Variants of a minibinder against a 4VR domain protein

The target is the 4-vinyl reductase 4VR domain-containing protein from Halobacteria.

Target sequence: MHGIVLNQLKDFVVETYDRETWTTLQQEAGLPGKLYVPVTEYPDEDVLALVETASELTEMPVPDLLEAFGEFLVPPLLETYGVHVDKDWTGLELIANVERYIHIALRAKQVSTYTPPELESGWRDNHTVSVVYRSDRQLCHLARGIITGVGDHFDEPFDIDEPVCMHDGDDHCELVVQHAESA

Starting binder sequence: SNLTVKEKYKRVKELIKILIKIFFKLIKGEEEEKEEERLYNNFYKYLEELVRIIKELEEELKDSEEYIRMMEKFSKEQKAIAPPYLFASI

This is the structural model for those sequences.
């Protein structure tokens, strides 16, 4: 796993609570004083330990933590990339085109030792985007949080159906995304 | 390798700037195939150097306050090139 995930998890904890909570979380997870550099690789076990420990300390279920974390990730990402994505895109169009970022990452894996997820996105019809996700990390709740965060950032609330999920015993997750509508 | 801590610090700053420029060219997708391939190869080359120097700094400084401040300063700039790796990590 790249350190950007763990570095952003640190920022999430520091901003939601404080630096002392992050230090305590690391101590309780068995990772005292470890720094997470965005471009460096770290064991997948580090994120699992930190999230499970955070769930115990905050009494918030892991799925809810991952969704909240996913929502947190979006504003700083879009601030960085807003000038480089098509400015006419809606939030739903952005989600439909996320494979472009995955393609860059997959080519970058030649310098990496981790296993990337299988991730596909595309239009199911004129109003609906399907996101298909498969990974041994089983982080579809984080992916759900990111999609929700995109909706919130664009003021485009989404309805997200999950007809297929690895947490229900399937071999992948499917997230079916459309605008939340009054009609 | 045989660079001082100060020289490594300067090289890290330089590498991050180089990587940001290459990354945004790749994201725009406006380059011809031959130039795009050259940009990808340079991106990997500079990224490997950056990761190596950061690991050397981590080992030389260990959990010192100097290292922590240095990495916090660079984290914002590193996040500019990090989103592909975020999607590849989840």

None of these binders has been made or tested, so every structure and binding effect is a prediction.

Against the starting design, which is the first parent sequence, Y44→I + M71→F + A88→R is predicted to leave binding about the same. Binder R88 adds hydrogen bonds to target S112 and the backbone of A105 and A108, and F71 spreads across target L35 to V37. However, I44 gives up the tyrosine's hydrogen bonds to the target backbone at R107 and A108. Gains and losses may cancel, and nothing is carried forward.

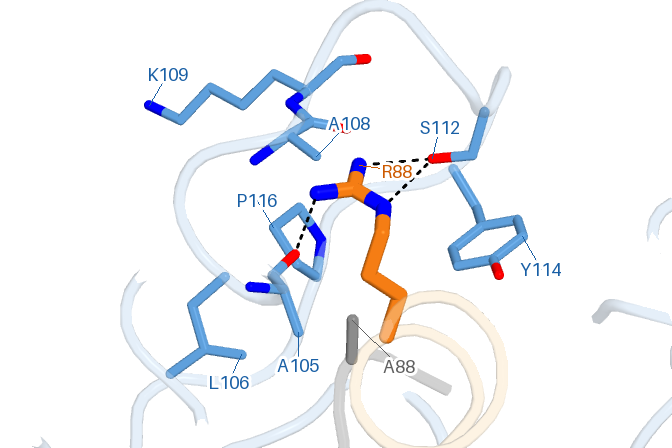
A88→R, with the old side chain in gray, the new one in orange, and target residues including A105, A108 and S112 in blue. Each close-up shows one of several predicted models, with close polar atoms joined by dashes; some don't hold up in repeat predictions, and the text doesn't count them.

With E37→Q, the binder is expected to hold the target much as the parent sequence does. A salt bridge to target R107 becomes a hydrogen bond, suggesting that a neutral polar partner is enough here. E37 stays.

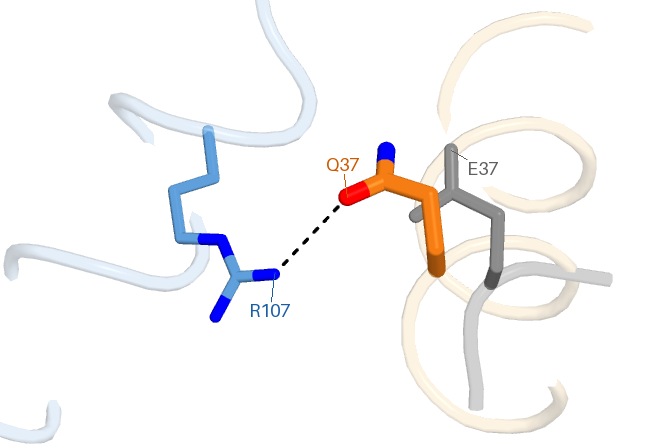
E37→Q beside target R107.

Y40→A + S75→N + I90→L is modelled as a probable improvement. Binder N75 hydrogen-bonds to target N7, which serine hardly reached, and L90 adds target I146 to its hydrophobic contact with L142. A40, meanwhile, loses the ring's packing against target I104 and R107. This variant alone cannot apportion the credit, and all three replacements enter the parent sequence.

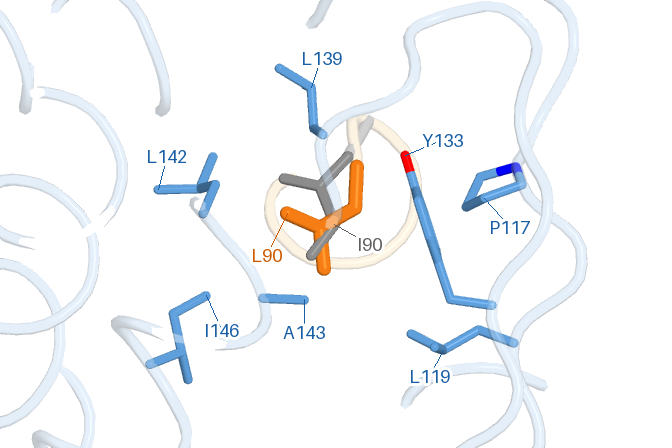
I90→L among target Y133, L142 and I146.

M71→F + N75→S + Q78→F is computed to reduce affinity. Two hydrogen bonds disappear, from binder position 75 to target N7 and from position 78 to the backbone of target V39. Both new rings touch target P38, but that packing apparently cannot make up for the polar contacts. The variant is dropped.

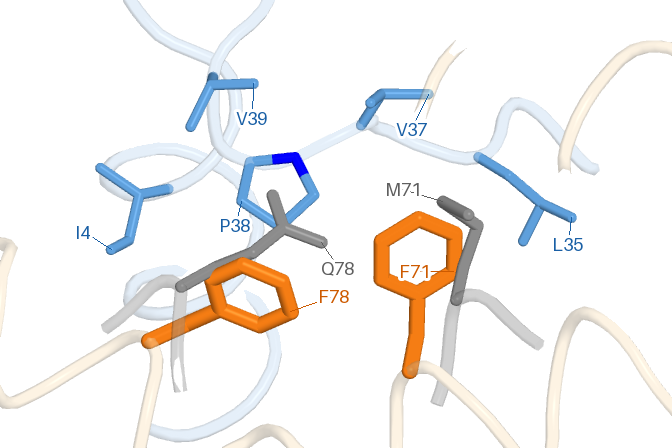
M71→F + Q78→F near target V37, P38 and V39.

When N75→H + L86→Y + A88→I is introduced into the parent sequence, predicted binding weakens. Binder H75 keeps the bond to target N7, Y86 adds target I4 and Q8, and I88 adds target H2 and A105. These extra contacts do not explain the decline, though tyrosine may be too bulky or polar for the site beside target L73 and L77. None of the three is kept.

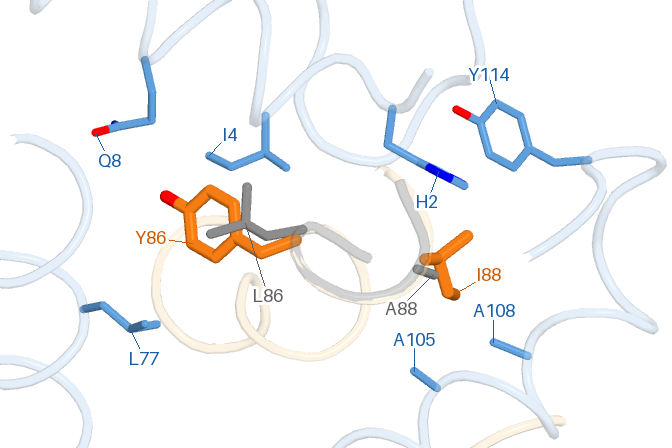
L86→Y + A88→I with target H2, I4, Q8, L77 and Y114.

The model suggests that K79→I + L86→I + F87→M leaves affinity lower than before. Binder I79 shifts to target P76 and L77 and cannot form the lysine's salt bridge with target D11. I86 retains the leucine's partners, while M87 adds target V98 and I146. The lost charge pair is one plausible cause, but it is not isolated. The parent sequence stands.

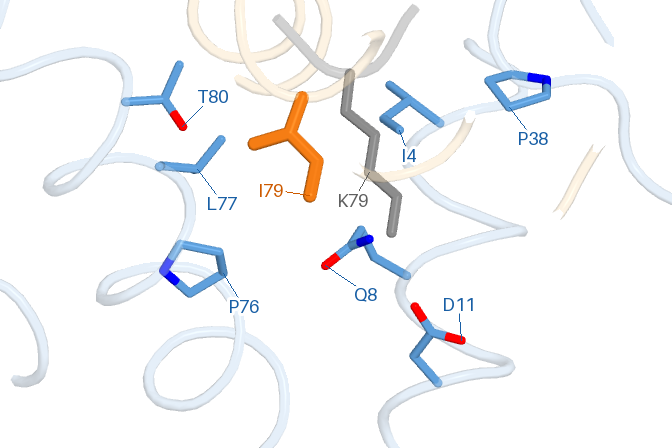
K79→I near target D11, P76 and L77.

Against the parent sequence, F24→I is predicted to make little difference. Either side chain rests against target H84, so this contact does not seem to require an aromatic ring. F24 is retained.

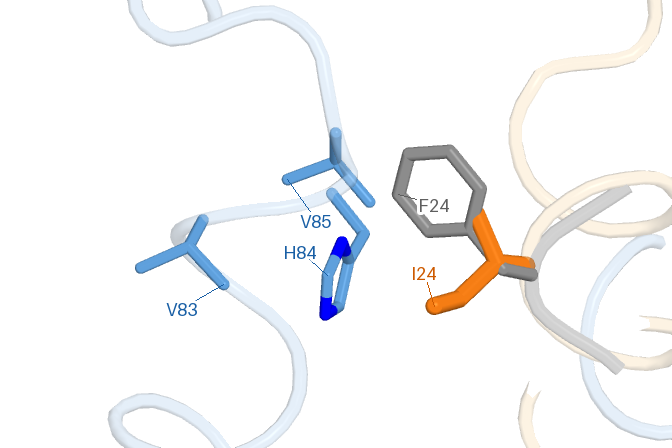
F24→I beside target H84.

With A40→Y, the binder is expected to bind more tightly. Alanine only grazes target R107, whereas the restored tyrosine lies against H103, I104 and R107, probably covering surface that a methyl group leaves exposed. This implies that the earlier gain came despite Y40→A. Y40 joins N75 and L90 in the parent sequence.

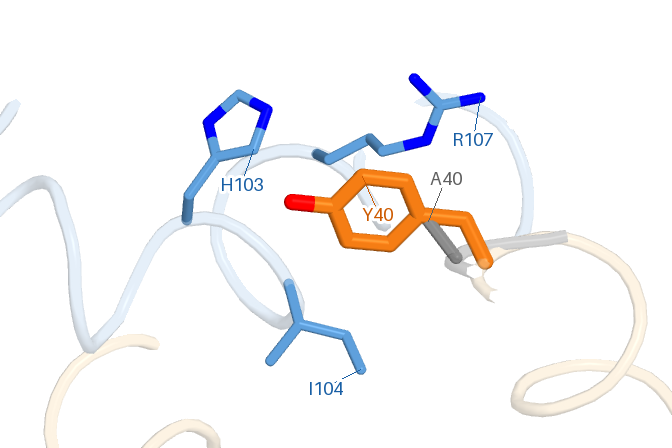
A40→Y with target H103, I104 and R107.

Q78→F + A88→L is modelled as a probable impairment. Binder L88 extends its contacts to target H2, L106 and P116. F78 still touches target P38 and V39, but its ring cannot hydrogen-bond to the V39 backbone, a loss that may outweigh the added packing. Neither replacement is adopted.

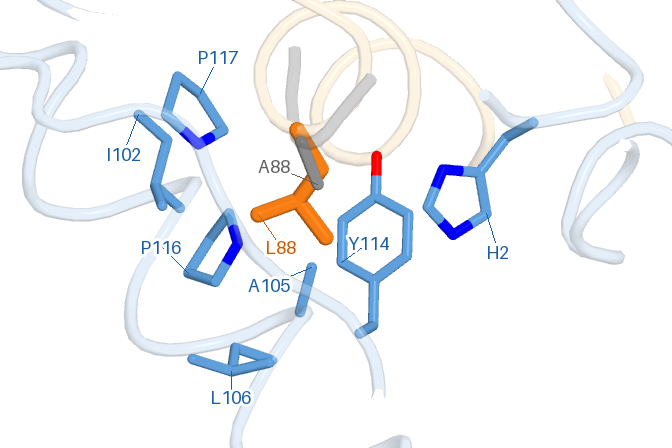
A88→L among target H2, A105, L106, Y114 and P116.

A80→I is computed to enhance affinity. Alanine only brushes target T80, while binder I80 makes a backbone hydrogen bond to target Y81. Alanine made that same bond in the starting design, so the side chain's effect may be indirect, perhaps through how the third helix sits. I80 is carried forward.

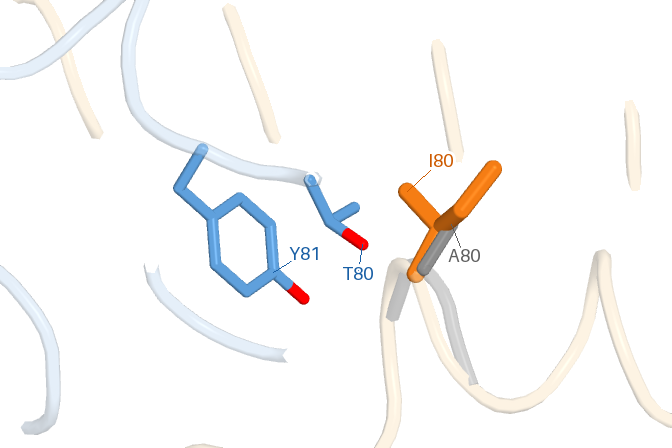
A80→I beside target T80 and Y81.

When N75→W + K79→E is introduced, predicted binding is greatly weakened. Binder W75 lies along target L35 to P38 but forfeits the hydrogen bond to N7. E79 loses the salt bridge to target D11 and brings a like charge to that area, where repulsion is plausible. Either replacement could contribute, and both are discarded.

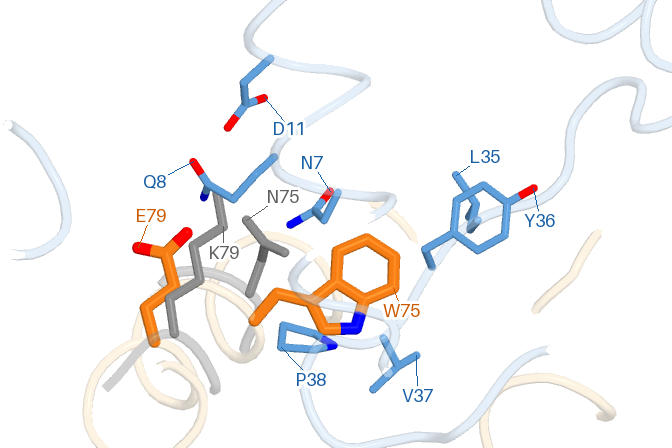
N75→W + K79→E with target N7, D11 and L35 to P38.

The model suggests that Y44→I + Q78→M + L86→R lowers affinity. Binder positions 44 and 78 lose hydrogen bonds to the target backbone at I104 and V39, respectively. R86 trades the leucine's contacts with target I4, V5 and L73 for L77 alone, and its charge probably suits this hydrophobic patch poorly. The three effects cannot be separated, and the parent sequence is unchanged.

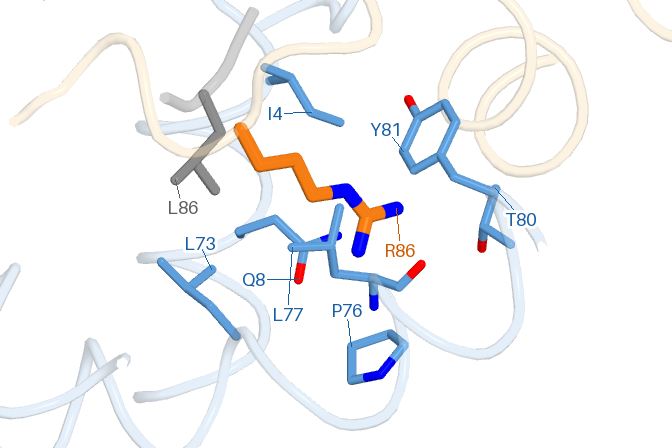
L86→R near target I4, L73 and L77.

Against the parent sequence, F87→Q is predicted to give a poorer binder. Phenylalanine sits against target I102 and I146. Glutamine keeps I102 and hydrogen-bonds to its backbone, but loses I146. A polar amide appears to be a poor exchange for a large nonpolar ring here, so F87 stays.

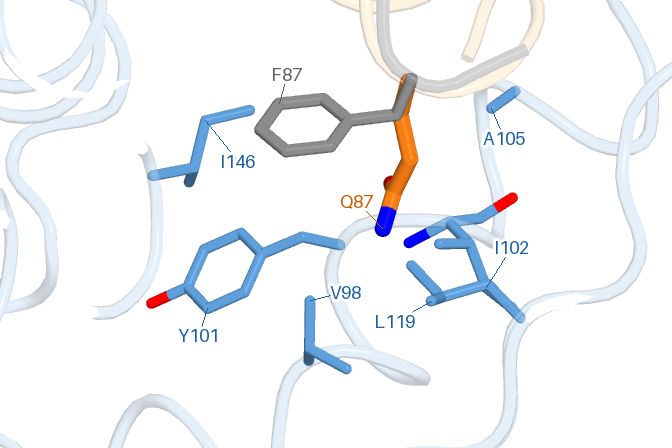
F87→Q among target V98, Y101, I102 and I146.

With Q78→Y, the binder is expected to bind more loosely. Tyrosine keeps contact with target P38 and V39 and gains a hydrogen bond to target H2, yet the bond to the V39 backbone is gone. Phenylalanine and methionine lost it too, and this single replacement strengthens the inference that it matters. Q78 is retained.

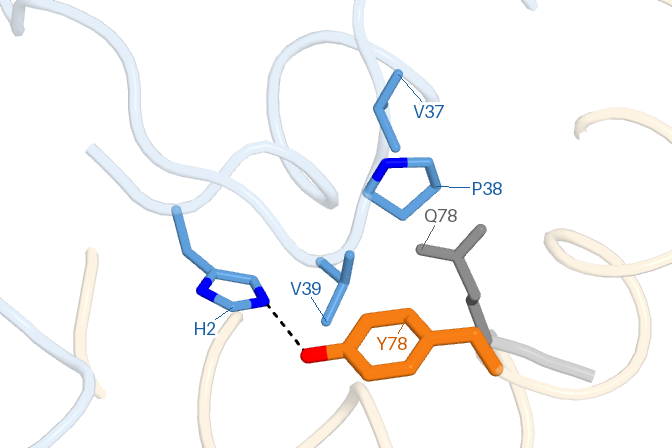
Q78→Y with target H2, P38 and V39.

F24→D is modelled as a probable impairment, and a large one. The binder's ring leans on target Y81 and H84, whereas aspartate finds no lasting partner. Since isoleucine was tolerated, the position seems to need hydrophobic bulk, which a short, charged side chain cannot supply. The variant is dropped.

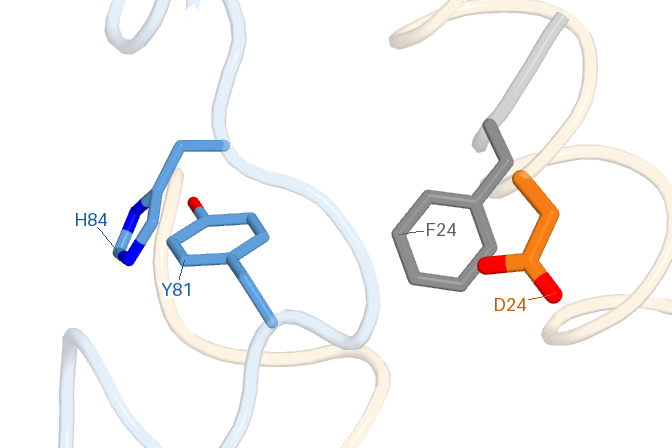
F24→D beside target Y81 and H84.

F87→I is computed to reduce affinity. Like glutamine, isoleucine holds target I102 but loses I146, so hydrophobicity alone seems insufficient. Methionine did reach I146, though in a combined variant that also fared worse, and the ring's size and shape may both count. F87 remains.

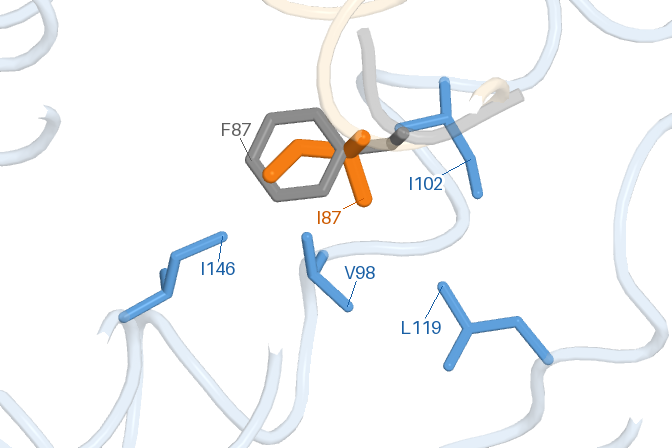
F87→I among target V98, I102, L119 and I146.

When Y44→S + D63→N is introduced into the parent sequence, predicted binding improves. Binder position 44 exchanges its contacts with target I104 and R107 for hydrogen bonds to Q110 and the A108 backbone. A small polar residue may suit this junction of target helix and loop. N63, in a binder loop, only skims target G33, where aspartate had no stable contact. The contacts change most at S44, but neither replacement is tested alone. Both are kept.

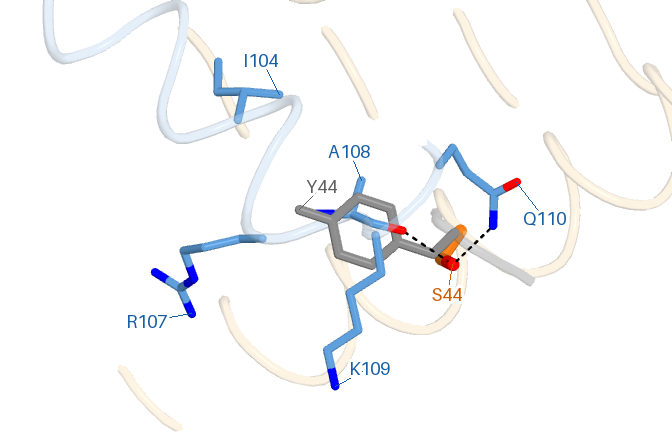
Y44→S with target I104, R107, A108 and Q110.

The model suggests that I54→L + L86→Y leaves affinity far lower than before. Binder L54 nearly loses contact with target V37. Y86 keeps target I4 and L73 and adds V5, L77 and I146, but may crowd these nonpolar residues or bury its hydroxyl among them. That reading fits the earlier Y86 variant, although neither isolates it. The pair is rejected.

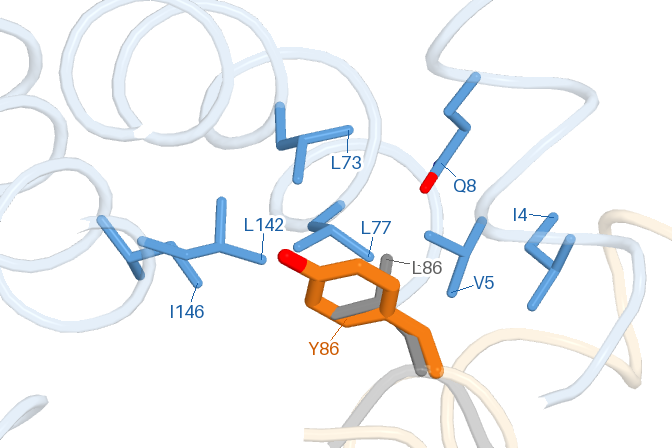
L86→Y among target I4, V5, L73, L77 and I146.

The best design overall carries Y44→S + D63→N + S75→N + A80→I + I90→L. It is predicted to bind far better than the starting design, and its interface is modelled with confidence.

Final binder sequence: SNLTVKEKYKRVKELIKILIKIFFKLIKGEEEEKEEERLYNNFSKYLEELVRIIKELEEELKNSEEYIRMMEKFNKEQKIIAPPYLFASL

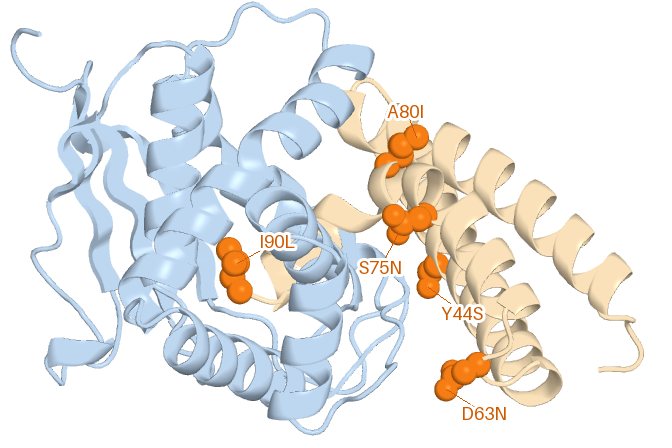
The final complex, with the target in pale blue, the binder in pale orange and the side chains that differ from the start as orange spheres.

The predictions favor a binder whose third helix and tail cover the target's hydrophobic surfaces: L86 against target I4 and L73, aromatic F87 against V98, Y101 and I102, and L90 against L142 and I146, with I80 beside T80. From the other helices, they favor a sizeable hydrophobic residue at position 24 against target H84, and tyrosine over alanine at position 40 against target I104 and R107.

Around that packing, they favor specific polar partners: binder Q78 for the target V39 backbone and, on the evidence of combined variants only, K79 for target D11, N75 for target N7 and S44 for target A108 and Q110. Glutamate and glutamine serve about equally at binder position 37. The clearest things to avoid in the binder are aspartate at 24, losing the ring at 87 and giving up the hydrogen bond from 78 to target V39. Variants with tyrosine or arginine at 86, or without lysine at 79, also fare poorly. Larger side chains that simply touch more of this target do not reliably improve predicted binding.